Student: The target is an HMA domain-containing protein from Microbacterium, or possibly one domain of it, and the binder is a nanobody.

Target: MGARGAVGTRTRRIMTQDLADIQLLRIDGMTCSHCEHSVTEALVALPEIAAVTADAAAGTARIEAVGALDLDRIDAAVTEAGYRLVR

Starting nanobody: DVQLQESGGGSVQAGGSLTLSCTASGLSSKNINTGWYRQAPGKERELIATIKRDGRTVYKDSVQGRFIITRDNTGDNTKSTVTLQMNRLKPEDTAVYYCNTFDIIRIKSTWGQGTRVTVSS

Predicted structure:
């Protein structure tokens, strides 16, 4: 939820969270919070990615980036970290 | 807990300049990416500039060359002030601007309250 930054925002409508600069990735192989940190570090190292929220229970990572994502670079980063991007 | 204080903003004529500031405390500033987002009325929020923990900066094409993001951290790395210098402002830059800090180690974002910028023709 990126809209929480406004003072006093309660962010009551999650259905409006599909913003152009936020992408949801599906990642296999995350089983714990250590995995979440590993995926986060791998993805956030990419220049255009400002923030990553990995959720091992859901098998997802939400990313916030400047501009379009390069899925090949993301795939490589996830693979090098020991996980699998579901494409 | 991270505390953010934003300042700057206001109204300016097209072609003018404004500076936004975001001071974050309660964090380890060497582990933080900071981003400026904006949301115009009726539009989706967009990330327009980020300064990474290593100092690299990335800009959305619409602001590249006009906006400059810089960061000054305290020597003990407990506070970070990030500045967005906005030059050659256009009416389409009118929006509420939000500062976001992302702590890479804690995997946690903190948002500022939002600062209104209005650019008149």
């Amino acid at each position: 939820m990126g809209a929480r930054g406004a003072v006093g925002t309660r962010t009551r409508r999650i259905m409006t969270q599909d913003l152009a600069d936020i992408q949801l990735l599906r990642i296999d192989g995350m089983t714990c919070s250590h995995c979440e940190h590993s995926v986060t570090e791998a993805l956030v190292a990419l220049p255009e990615i400002a923030a990553v929220t990995a959720d091992a229970a859901a098998g997802t990572a939400r990313i916030e980036a400047v501009g379009a994502l390069d899925l090949d670079r993301i795939d490589a980063a996830v693979t090098e970290a020991g996980y699998r991007l579901v494409r | 807990d991270v505390q953010l204080q934003e300042s700057g903003g206001g109204s300016v004529q097209a072609g003018g300049s404004l500076t936004l500031s975001c001071t974050a405390s309660g964090l380890s500033s060497k582990n933080i990416n900071t981003g400026w987002y904006r949301q115009a009325p009726g539009k989706e929020r967009e990330l327009i500039a980020t300064i990474k923990r290593d100092g690299r900066t990335v800009y959305k094409d619409s602001v590249q060359g006009r906006f400059i993001i810089t960061r000054d951290n305290t020597g003990d790395n407990t506070k970070s002030t990030v500045t967005l210098q906005m030059n050659r402002l256009k009416p389409e830059d009118t929006a509420v601007y939000y500062c976001n800090t992302f702590d890479i180690i804690r995997i946690k974002s903190t948002w500022g309250q939002g600062t209104r910028v209005t650019v008149s023709s």

Where is the site?

Tutor: It spans the target's helix from H37 to A45, the following loop and strand through V52, and a patch around V66. Numbering is sequential along each chain, without an antibody scheme. All structures and effects here come from computation rather than experiment.

Student: The starting nanobody is our first parent sequence. What does S29A do, at a CDR1 position with no lasting target contact?

Tutor: Predicted affinity is essentially unchanged, so the edit is left out. Alanine finds no partner either.

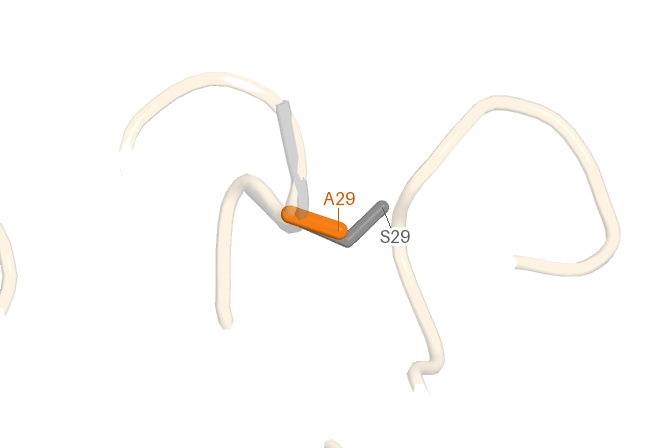
S29A, old side chain gray and new orange; target residues, otherwise blue, are too distant to be drawn. Only one of the repeated predictions is pictured each time, with dashes for its possible hydrogen bonds; the discussion ignores those that don't recur across predictions.

Student: What about T50S with F102Y? T50 rests on target A50 and V66, and F102, in CDR3, on target T40, V44, A51 and V52.

Tutor: This mutant comes out far behind in the prediction. It cannot be placed reliably on the target, and neither edit can be singled out.

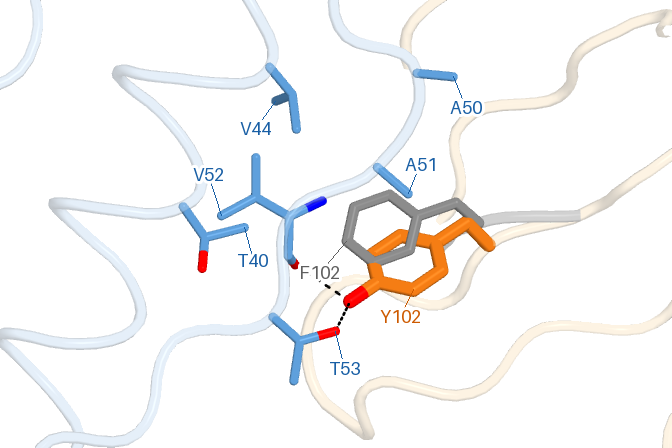
F102Y with target T40, V44, A51 and V52.

Student: And V58T with Y59K, in CDR2? V58 lies against target V66, which Y59 only grazes.

Tutor: Predicted affinity is lower. Both contacts persist, but the nanobody shifts and its K52 loses a hydrogen bond to the backbone of target P47, which may contribute.

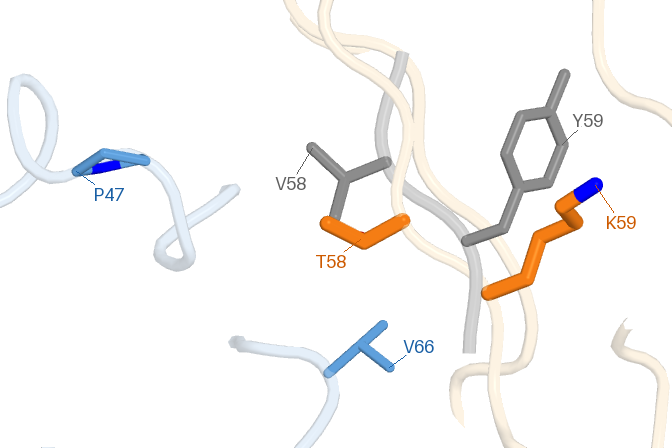
V58T and Y59K with target P47 and V66.

Student: K52 hydrogen-bonds to the target backbone at V44, L46, P47 and I49. How does K52S fare?

Tutor: It is predicted to strengthen binding, and this mutant becomes the parent sequence. Serine has no steady contact, but the nanobody resettles. Its N33 and R45 gain hydrogen bonds to the backbone of target I49 and A20, respectively, and its R53 forms a salt bridge with target E41. Removing the long lysine probably permits a better overall fit.

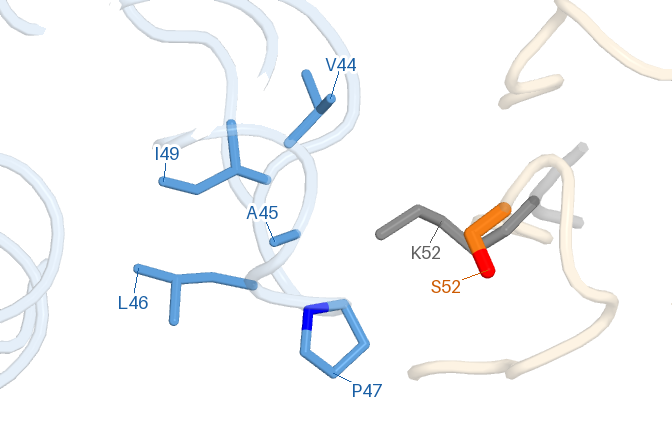
K52S with target V44, L46, P47 and I49.

Student: What of I104T, I105V and I107M together? I104 touches target V44, the I105 backbone hydrogen-bonds to target H37, and I107 leans on that histidine.

Tutor: The mutant comes out ahead in the prediction, and all three edits carry forward. T104 keeps its contact, V105 only brushes the histidine, and M107 lies along target E36, H37 and T40. Methionine's reach may help, though its effect is not isolated.

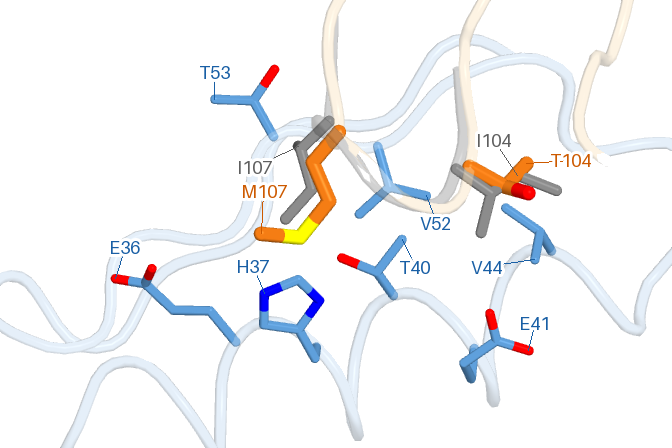
I107M and I104T with target E36, H37, T40 and V44.

Student: And F102P, V105I and M107W? F102 still sits between the target's helix and strand, with V105 and M107 along the helix.

Tutor: Predicted affinity is far lower, and no dependable pose emerges. Proline removes the aromatic ring and constrains the backbone, while tryptophan adds bulk; either could disrupt CDR3.

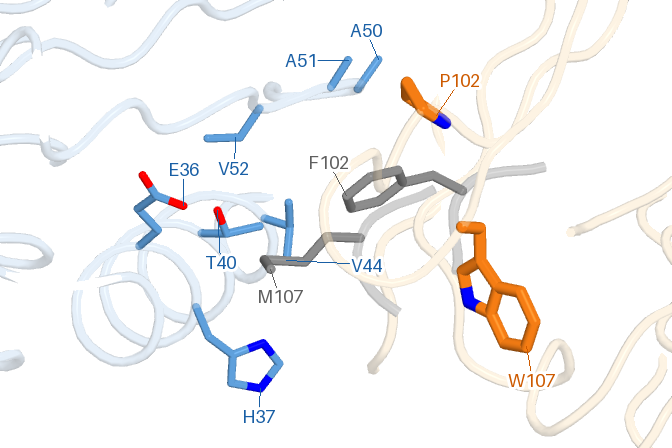
F102P and M107W with target H37, T40, V44 and V52.

Student: What does T104L do alone, where threonine meets target V44?

Tutor: It is predicted to weaken binding. Leucine touches the same valine, so the contacts offer no explanation.

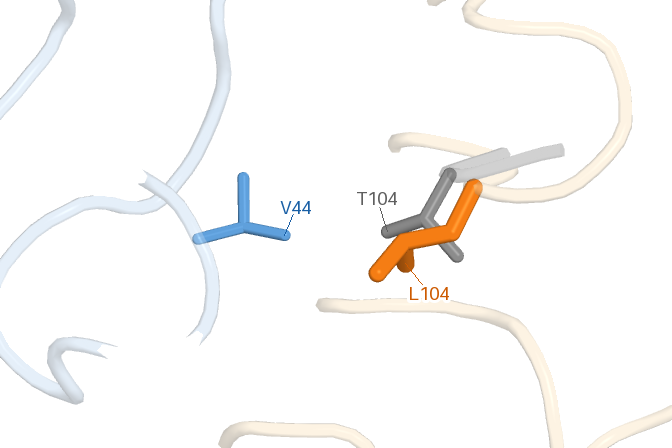
T104L with target V44.

Student: How about Y59R, F102L and V105Y? F102 spans helix and strand, while Y59 and V105 skim target V66 and H37.

Tutor: This mutant falls far behind in the prediction. All three new side chains make only glancing contact, binder N33 loses its hydrogen bond to target A50, and binder R56 nears the like-charged target R73. Looser packing at 102 is a plausible cause.

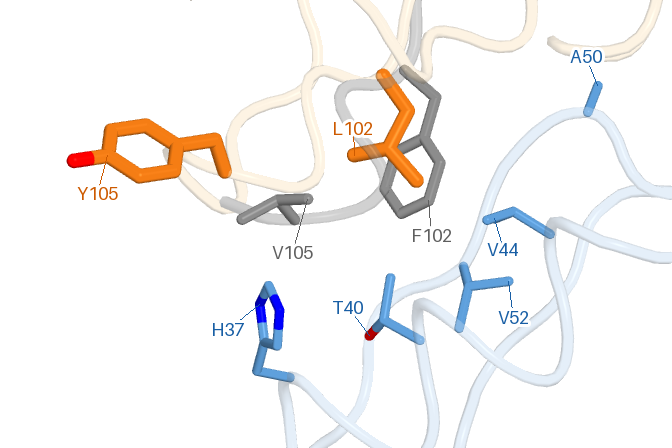
F102L and V105Y with target H37, T40, V44 and V52.

Student: And R56M, Y59F and V105T? R56 hydrogen-bonds to the backbone of target A45 and rests on target P47; the other two hardly reach the target.

Tutor: Predicted affinity is about level, so the parent sequence stays. M56 keeps the proline contact without the hydrogen bond, suggesting that bond is dispensable. F59 and T105 remain peripheral.

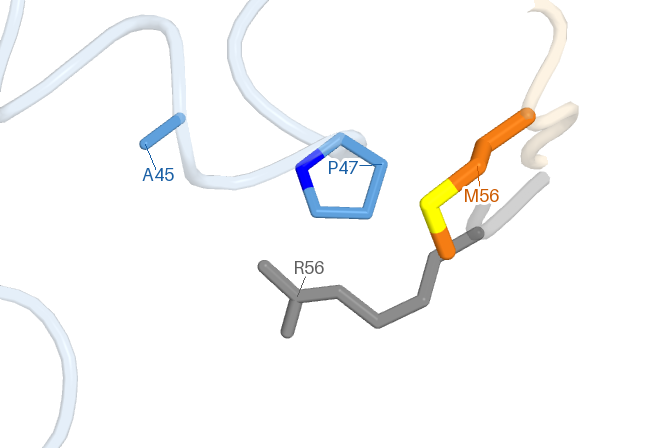
R56M with target A45 and P47.

Student: What if R56K, at that same spot, accompanies F102M, replacing the ring between helix and strand?

Tutor: The pair is predicted to weaken binding greatly. K56 keeps only target P47, M102 keeps only target A51, and binder N33 loses its bond to target A50. Since the previous mutant tolerates losing the arginine, F102M is the likelier cause.

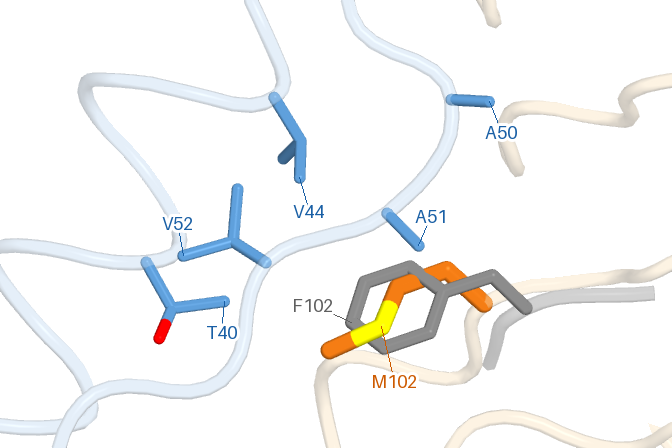
F102M with target T40, V44, A51 and V52.

Student: And F102R at that ring, with Y59L at the light contact with target V66?

Tutor: Predicted affinity is much lower. L59 stays marginal. R102 touches target A51 and hydrogen-bonds to the backbone of target V52, but leaves the helix. A charged side chain seems a poor substitute on this largely nonpolar patch.

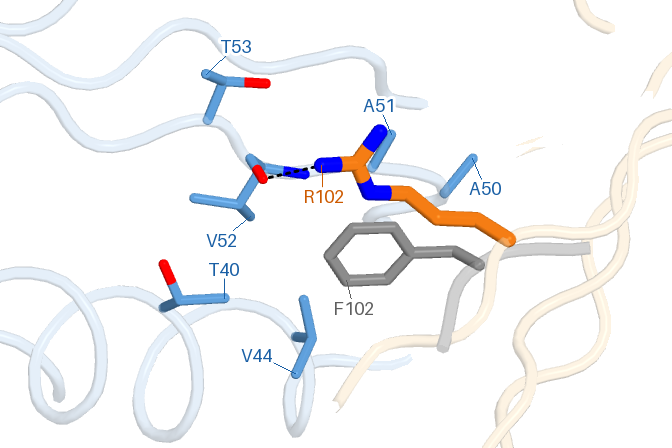
F102R with target T40, V44, A51 and V52.

Student: What happens with T104D, at the threonine against target V44?

Tutor: It comes out far behind in the prediction. Aspartate still touches the valine but puts negative charge near target E41. Binder R53 loses its salt bridge to that glutamate, and binder N33 its bond to target A50. Charge repulsion is the likely trigger.

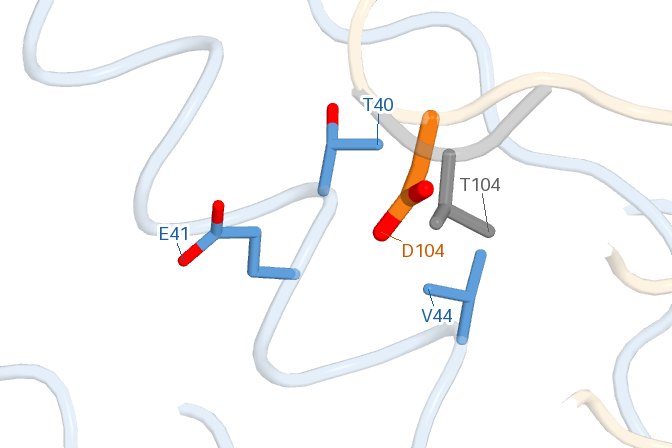
T104D with target T40, E41 and V44.

Student: How about F102E with T104I, two positions that both contact target V44?

Tutor: Predicted affinity is far lower, with no reliable placement to inspect. Putting a carboxylate where the ring sits is probably costly, though this mutant cannot separate the edits.

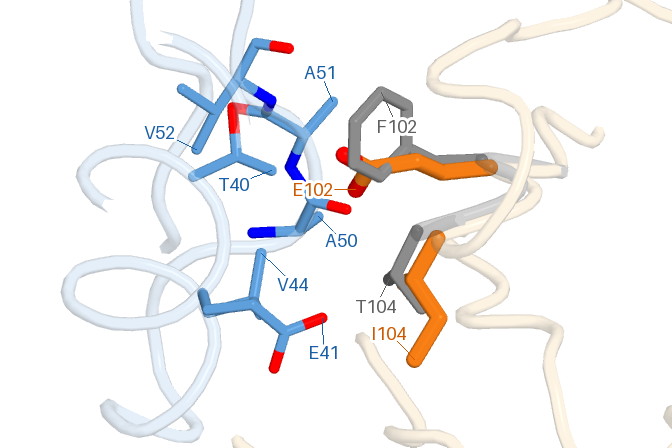
F102E and T104I with target T40, E41, V44 and V52.

Student: And F102L alone, exchanging the ring on target T40, V44, A51 and V52 for another hydrophobic group?

Tutor: It is predicted to weaken binding sharply. Of those residues, leucine retains only A51. Binder N33 trades its backbone partner from target A50 to V44, and new contacts with target D18 and P47 do not compensate. Hydrophobicity alone appears insufficient without phenylalanine's size and flat shape.

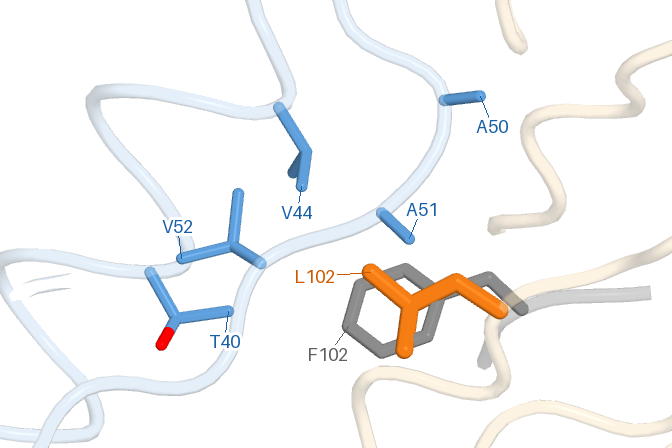
F102L with target T40, V44, A51 and V52.

Student: What about T50Y with R56M? T50 now touches target V66, and R56 holds target A45 and P47.

Tutor: The mutant lands far behind in the prediction. Y50 adds contact with target A50 and a hydrogen bond to the backbone of target P47, while M56 touches target P47 and E48. But the nanobody shifts toward target L19, pulling its L47 off target A65 and its V58 off target P47 and E48. R56M is tolerated in an earlier mutant, so tyrosine's bulk is the main suspect.

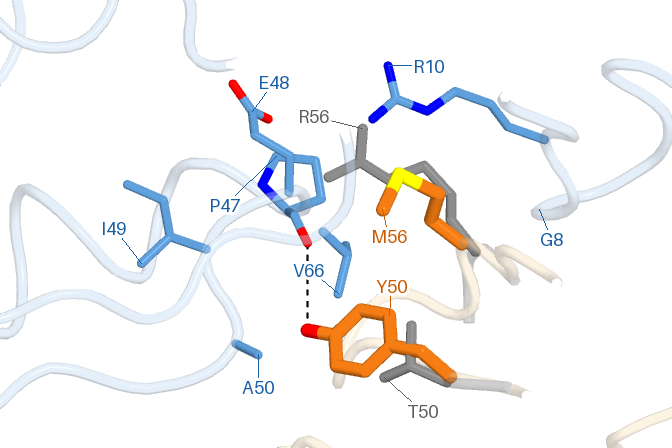
T50Y and R56M with target P47, E48, A50 and V66.

Student: And R56S, Y59L and S109G? R56 has those same partners, while Y59 and S109 graze target V66 and A51.

Tutor: The prediction is about even, and the edits are not kept. S56 only brushes target P47, L59 stays marginal, and G109 has no steady partner. These side chains apparently contribute little.

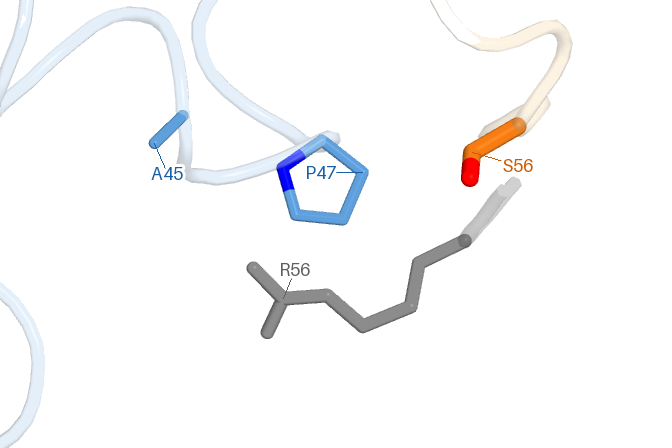
R56S with target A45 and P47.

Student: What do T104I and M107G do? T104 meets target V44, and M107 lies along target E36, H37 and T40.

Tutor: Predicted affinity is higher, making this the parent sequence. I104 rests on the valine, while G107 gives up the helix and just grazes target V52. Isoleucine branches near the backbone like threonine, unlike leucine or aspartate, and is more hydrophobic than threonine, which may suit this spot. Glycine might instead let the loop relax; the credit cannot be divided.

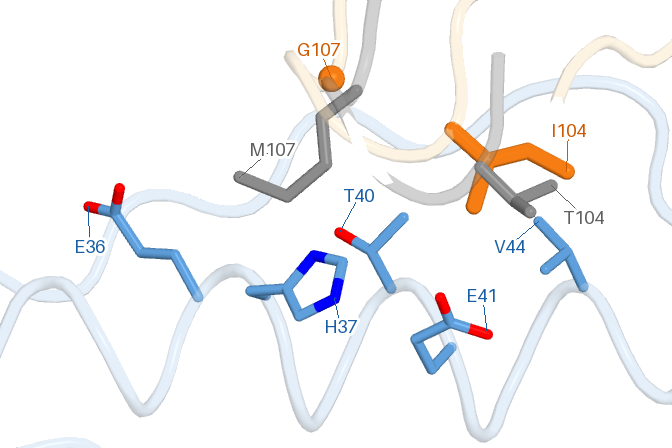
T104I and M107G with target E36, H37, T40 and V44.

Student: Which design is best overall?

Tutor: That mutant, which comes out far ahead of the start in the prediction and has a confidently modelled interface. It carries K52S, I105V and I107G, with isoleucine restored at 104.

Final nanobody: DVQLQESGGGSVQAGGSLTLSCTASGLSSKNINTGWYRQAPGKERELIATISRDGRTVYKDSVQGRFIITRDNTGDNTKSTVTLQMNRLKPEDTAVYYCNTFDIVRGKSTWGQGTRVTVSS

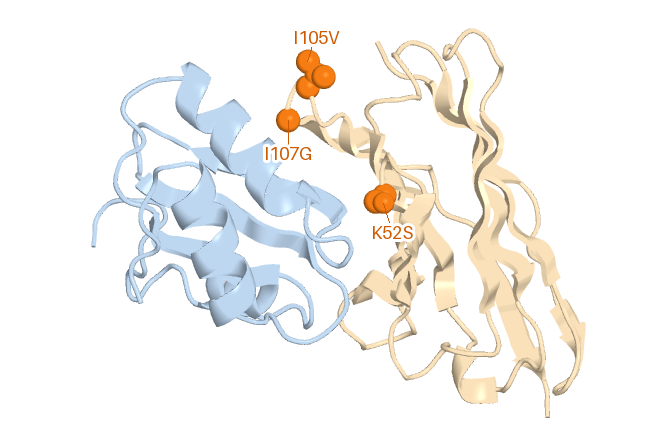
The final complex, target pale blue and binder pale orange, with side chains that differ from the start as orange spheres.

Student: So what does this target want from a binder?

Tutor: Above all, the predictions favor F102 bridging target T40, V44, A51 and V52: every mutant that replaces it falls far behind. Beside it, they favor an uncharged, beta-branched residue at 104 against target V44. Binder L47, T50 and V58 cover target V66, binder N33 hydrogen-bonds to the target backbone at I49 and A50, and binder R53 pairs with target E41.

On the nanobody, a small serine is preferred to lysine at 52, positions 56, 59 and 105 tolerate several substitutions, and 107 can do without a side chain alongside I104. The predictions argue against leucine or negative charge at 104, and probably against bulk at 50, even when it adds contacts.